An aspartate in a helical patch rich in tyrosines marks this site on a DUF3168 domain-containing protein from Lachnospiraceae. The binder is a 78-residue helical miniprotein. All structures and effects here are computational, with each outcome decided by prediction rather than by experiment.

Target sequence: MTKELSIEKIKKELIDKISNNSDILEYFENYLQGEEYHKHCLKEYGMKYIKDNFIFANDMSMSDNGNFISVEVNEEEGTSLDGIKMYYRVIIMVTLEDYKDIDTISVLLGKIATELYPDRFSYKNTVYYHKNRKQPARVIKFTVG

Starting binder: SLSDEEYGALAFEVSLAAVATDSEEEKARLKKILYEIFKRIRPESTKAIVERKLEKAGDNKKVKRGLYFAAGLAALAQ

Co-folded model of the target and the binder:
């Protein structure tokens, strides 16, 4: 099968895989039990609530609050044996209030990335702290192409 | 007096402010305001208003966060 990559295709494949991962969904279902309005929204809207509120295909601004997973994809030119080639730099971020949970979710996100893109390279997984909030993030970066 | 639609529009604006603030004190105050607004709206109107606005929001995640916050608080208030 010919692999044709694009920003939109990579975002869609990652978001679909993340959004349908039972372990990730179970985490959010358990987290949502902590507030009554979350419990109502989960009951009324199901997994759509999780997908709409916690899993983003675009960057979050520095002023956005709360817990989320986000996927960013950027094009990069590179050189191959056949000349100039387009590569895609993928950035997956998870930020959660509980430090234990970001490591656990990050491992799941790394497994998803490897399953979808076994030929990925330049893989990094690092911890970042938000400047205005004491809420950690895990940032996974890798290249496909 | 205001209609259910007019109170719904007000509730939505308050909800956007509540999800945007970093202040827990301000969020708690905005929650109390939302409870009082939702006492003035019939539950069936609230559901219809929220569902219609969710359909129109498309991919606007910030608008959707506000709408889901409003829907969840309306359920608690009503």
């Amino acid at each position: 099968m010919t692999k044709e990559l694009s920003i939109e295709k990579i975002k869609k494949e990652l978001i679909d895989k993340i959004s349908n991962n039972s372990d990730i969904l179970e985490y959010f279902e358990n987290y949502l039990q902590g507030e009554e309005y979350h419990k109502h929204c989960l009951k009324e809207y199901g997994m759509k609530y999780i997908k709409d509120n916690f899993i983003f295909a675009n960057d979050m601004s520095m002023s956005d609050n709360g817990n989320f997973i986000s996927v960013e994809v950027n094009e990069e030119e590179g050189t191959s044996l056949d000349g100039i080639k387009m590569y895609y730099r993928v950035i997956i971020m998870v930020t959660l209030e509980d430090y234990k949970d970001i490591d656990t979710i990050s491992v799941l996100l790394g497994k998803i990335a490897t399953e979808l893109y076994p030929d990925r390279f330049s893989y990094k997984n690092t911890v970042y702290y938000h400047k205005n909030r004491k809420q950690p993030a895990r940032v996974i970066k890798f290249t496909v192409g | 007096s205001l209609s259910d639609e007019e109170y719904g529009a007000l509730a939505f604006e308050v909800s956007l402010a509540a999800v945007a603030t970093d202040s827990e004190e301000e969020k708690a105050r905005l929650k109390k305001i939302l409870y009082e607004i939702f006492k003035r709206i019939r539950p069936e109107s609230t559901k219809a208003i929220v569902e219609r606005k969710l359909e129109k929001a498309g991919d606007n995640k910030k608008v959707k966060r506000g709408l889901y916050f409003a829907a969840g608080l309306a359920a608690l208030a009503q």

That aspartate is the target's Asp52. Each variant is compared with the parent, meaning the best design so far.

## Phenylalanine at 68

What does Y68F do in the binder's fourth helix? It is predicted to destabilize the complex severely. The parent's Tyr68 rests against the target's Tyr45, Tyr49 and Asp52 and hydrogen-bonds to Asp52. Phenylalanine keeps the ring but lacks the hydroxyl, and the variant cannot be placed reliably, which suggests the hydrogen bond matters.

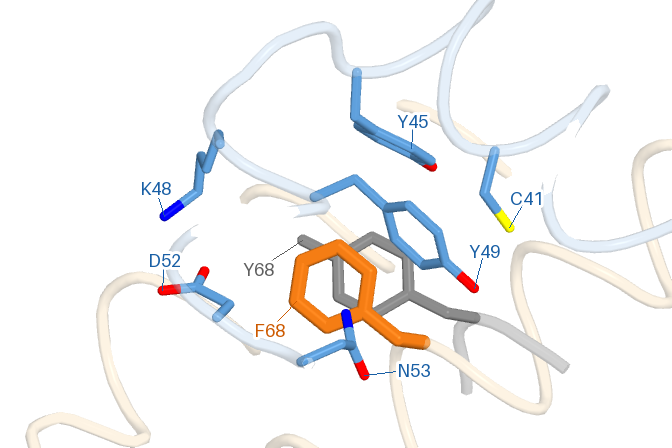
Y68F near the target's Tyr45, Tyr49 and Asp52, with the old side chain gray, the new one orange and target residues blue. Dashes in these pictures mark polar contacts in a single prediction; the description keeps to bonds found in a majority of the models.

## Proline at 72

How does G72P, in the same helix, fare? Predicted affinity is far lower. Gly72 only grazes the target's Tyr37, His40 and Cys41, and with proline no dependable binding arrangement emerges. Proline adds bulk and cannot donate a backbone hydrogen bond, so it may crowd the target or distort the helix.

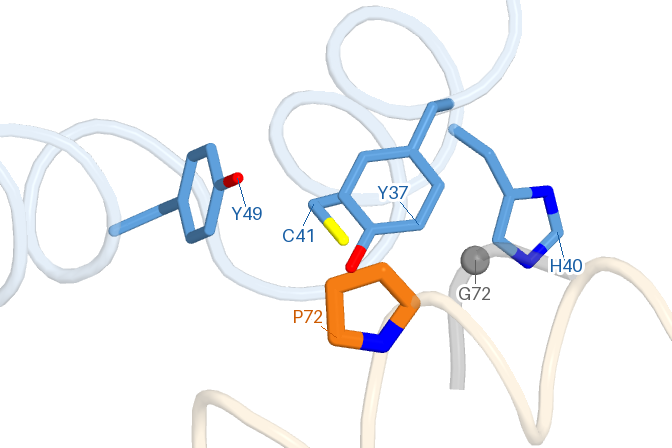
G72P with the target's Tyr37, His40 and Cys41.

## Histidine at 68

What happens with Y68H? The variant is expected to be a much weaker binder, and its position on the target is uncertain. Histidine is aromatic and can donate a hydrogen bond, but it is probably too short to reach Asp52 while lying against the target's tyrosines.

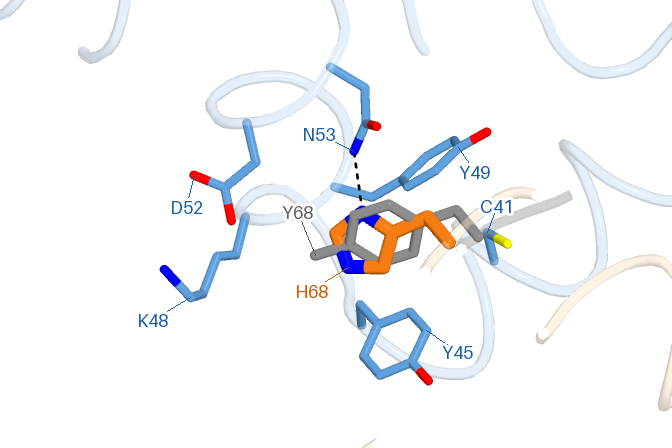
Y68H with the target's Tyr45, Tyr49 and Asp52.

## Asparagine at 68

And Y68N? This replacement is predicted to weaken binding greatly, leaving the docking unresolved. A small amide can form hydrogen bonds, yet has neither tyrosine's reach toward Asp52 nor its broad face for Tyr45 and Tyr49.

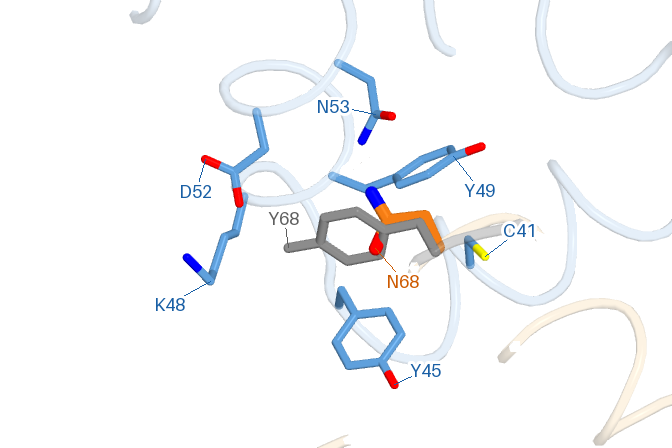
Y68N, overlaid on the parent's pose, near the target's Tyr45, Tyr49 and Asp52.

## Tyrosine at 61

What comes of K61Y, early in the fourth helix? It is predicted to stabilize the complex and becomes the parent. Lys61 hydrogen-bonds to the backbone of the target's Lys51 and Ile55 and leans on Asp52 and Phe56. Tyr61 gives up those bonds and settles against Phe56 and Met60. These nonpolar loop residues plausibly suit a ring better than a charged chain.

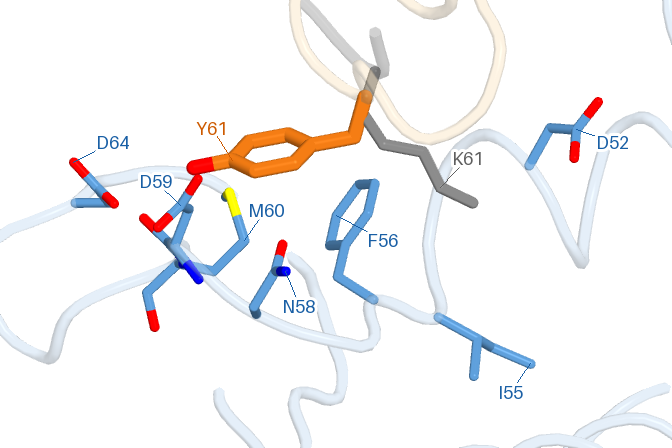
K61Y with the target's Asp52, Ile55, Phe56 and Met60.

## Isoleucine at 68

How does Y68I compare with the new parent? Predicted affinity drops sharply, with no trustworthy placement. Here Tyr68 also touches the target's Asn53 and retains its bond to Asp52. Isoleucine is hydrophobic, but short, branched and without a side-chain donor, so it likely reproduces neither the packing nor the bond.

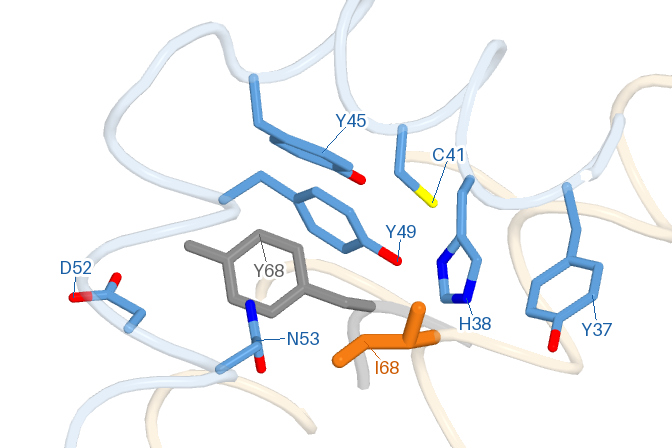
Y68I with the target's Tyr45, Tyr49, Asp52 and Asn53.

## Proline at 69

What is the effect of F69P? A far weaker binder is expected. The parent's Phe69 lies against the target's Tyr37, whereas the variant finds no convincing fit. Proline removes that ring and may also bend the fourth helix right beside Tyr68. This result alone cannot separate the two effects.

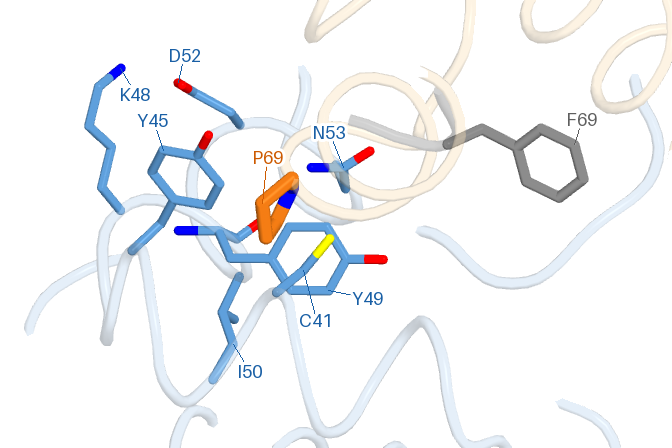
F69P, overlaid on the parent's pose, with the target's Tyr45, Tyr49 and Asp52.

## Tyrosine at 47

What does K47Y do in the third helix? It is predicted to weaken binding. In this parent, Lys47 only brushes the target's Glu44, and Tyr47 makes similarly faint contact with His40 and Tyr45. The replacement may sacrifice a useful positive charge near Glu44 without gaining firm packing.

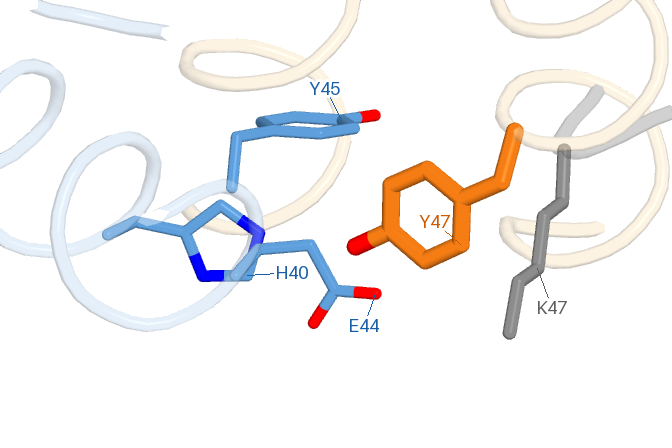
K47Y with the target's His40, Glu44 and Tyr45.

## Leucine at 75

Where does A75L, late in the fourth helix, lead? Predicted affinity is lower. Ala75 sits against the target's His40, and leucine keeps that contact while extending to Glu44. More contact need not help, perhaps because a bulky nonpolar group crowds these polar residues or shields the glutamate from water.

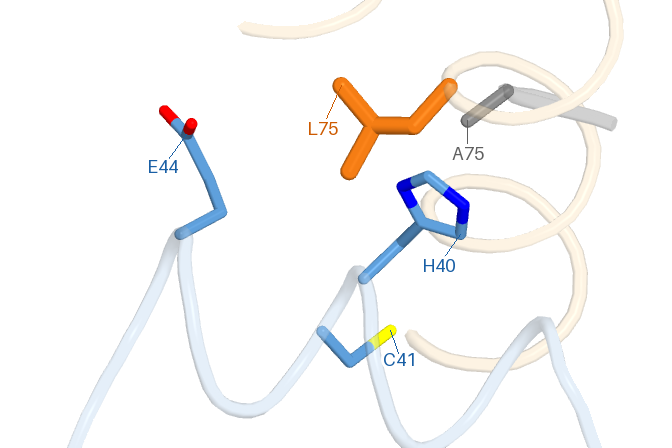
A75L with the target's His40, Cys41 and Glu44.

## Lysine at 68

How does Y68K turn out? It is predicted to destabilize the complex strongly, and the binder's location becomes unclear. Lysine could in principle pair with the target's Asp52, but a flexible charged chain seems a poor substitute for a rigid ring beside Tyr45 and Tyr49.

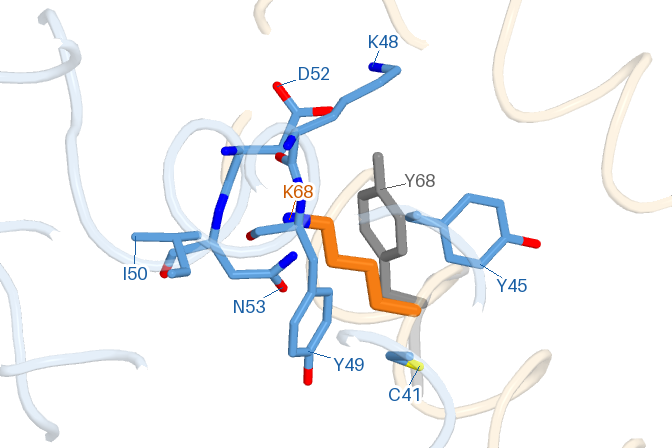
Y68K, overlaid on the parent's pose, near the target's Tyr45, Tyr49 and Asp52.

## Glutamine at 68

What about Y68Q? Predicted affinity is much lower, with no reliable model of the complex. Glutamine reaches farther than asparagine and could donate a hydrogen bond to Asp52. Its lack of an aromatic face suggests again that a donor alone is insufficient.

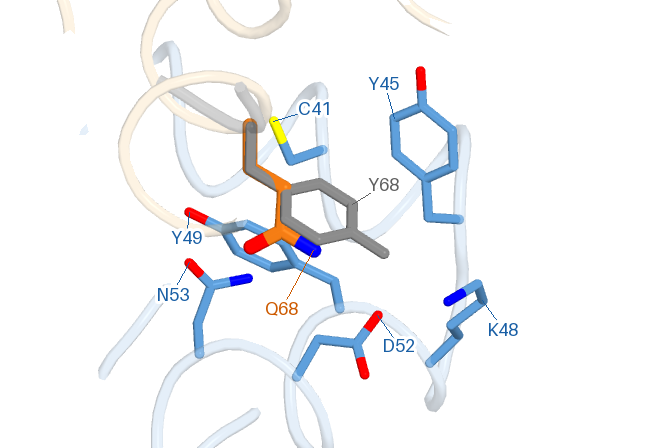
Y68Q, overlaid on the parent's pose, with the target's Tyr45, Tyr49 and Asp52.

## Glutamine at 54

What follows from L54Q in the third helix? The variant is expected to be a weaker binder. Leu54 presses against the target's Tyr45, while Gln54 scarcely meets it. The polar amide probably prefers water, giving up hydrophobic contact with the ring.

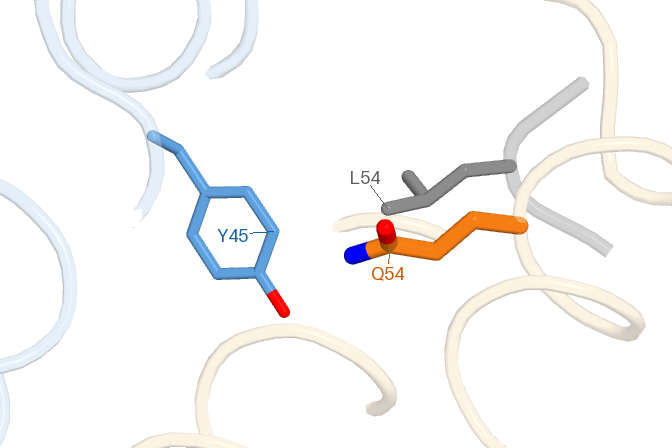
L54Q beside the target's Tyr45.

## Isoleucine at 76

What does L76I do near the binder's C-terminus? It is predicted to strengthen binding and is carried forward alongside K61Y. Leu76 contacts the target's Glu36 and Tyr37, and Ile76 keeps both while adding His40. The two side chains are isomers, so the gain likely comes from shape, with isoleucine's earlier branch fitting this helix surface more closely.

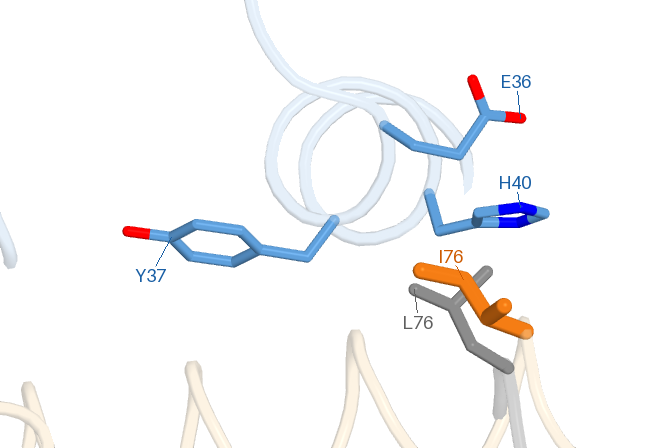
L76I with the target's Glu36, Tyr37 and His40.

## Arginine at 69

How does F69R fare? Predicted affinity is higher, and this variant becomes the parent. Like phenylalanine, arginine lies against the target's Tyr37, where its flat, charged end could interact favorably with the ring. Since the position accepts a non-aromatic residue, proline's effect here may owe more to the backbone.

Contacts also change along the binder's third helix. Lys47 trades a salt bridge with the target's Glu44 for a hydrogen bond to its backbone, and both Lys47 and Val50 come to rest on Tyr45. The binder's Glu51 no longer sits close to the like-charged Glu44. These shifts may contribute to the gain.

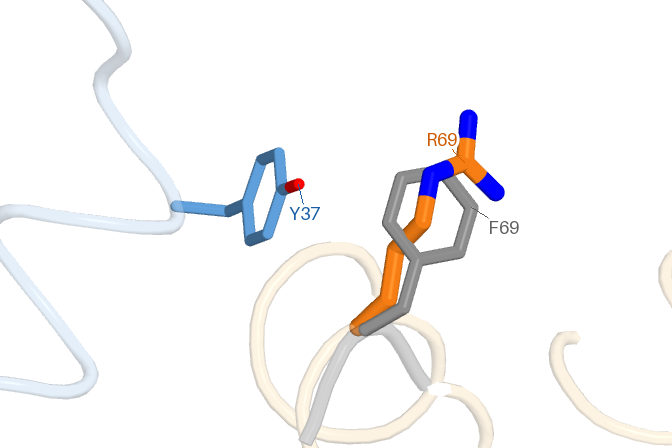
F69R beside the target's Tyr37.

## Alanine at 55

What happens with E55A in the third helix? It is predicted to weaken binding substantially. Neither Glu55 nor Ala55 touches the target consistently, yet the binder shifts and its Tyr68 loses contact with the target's Cys41. Direct contacts at 55 do not explain this, though the glutamate may help hold the binder's shape or orientation.

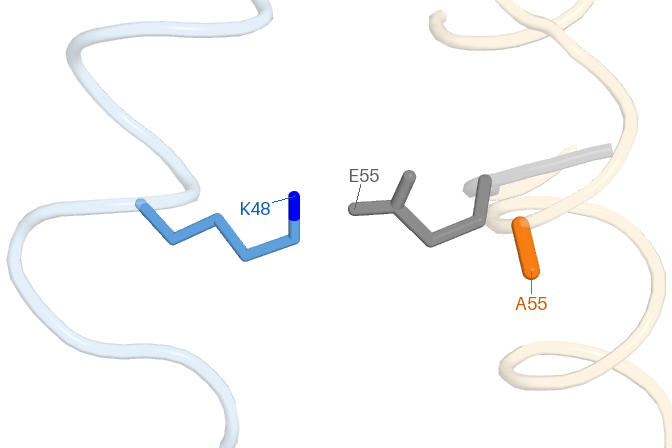
E55A with the target's Lys48.

## Methionine at 68

And Y68M? A much weaker binder is expected, with no well-defined position on the target. The parent's Tyr68 nestles among Cys41, Tyr45, Tyr49 and Asp52, still hydrogen-bonded to the aspartate. Methionine offers length and hydrophobicity, but like every other replacement tried here it lacks the combination of ring and hydroxyl that this spot appears to need.

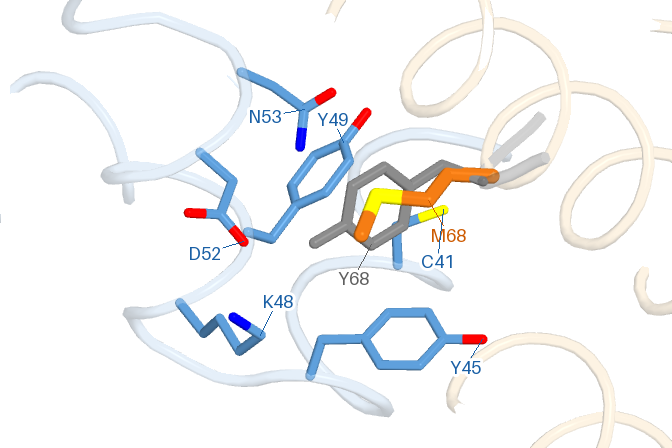
Y68M with the target's Cys41, Tyr45, Tyr49 and Asp52.

## What the target favors

The best design carries K61Y+F69R+L76I. Its interface is modelled with confidence, and its predicted affinity is far higher than that of the starting binder.

Final binder: SLSDEEYGALAFEVSLAAVATDSEEEKARLKKILYEIFKRIRPESTKAIVERKLEKAGDNYKVKRGLYRAAGLAAIAQ

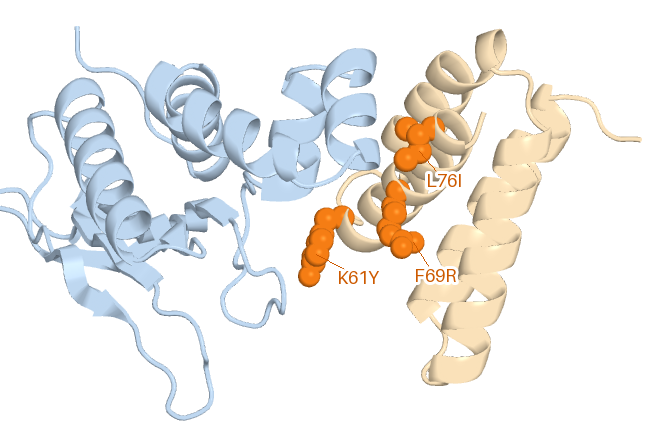
The final complex, with the target pale blue, the binder pale orange and the K61Y+F69R+L76I side chains as orange spheres.

The predictions favor an interface built on the binder's fourth helix and centered on Tyr68, with its ring against the target's Tyr45 and Tyr49 and its hydroxyl bonded to Asp52. The binder's Lys64 forms a salt bridge to the same aspartate, although no variant tests it. On one side, they favor tyrosine at 61 against the target's Phe56 and Met60. On the other, they favor arginine at 69 against Tyr37, a small alanine at 75 against His40, and isoleucine at 76 across Glu36, Tyr37 and His40.

In the third helix, the predictions prefer lysine at 47 near the target's Glu44, a hydrophobic leucine at 54, and glutamate at 55 despite its lack of steady contact. They argue against replacing Tyr68, even with phenylalanine, and against proline at 69 or 72, extra nonpolar bulk at 75, tyrosine at 47, a polar amide at 54 and alanine at 55.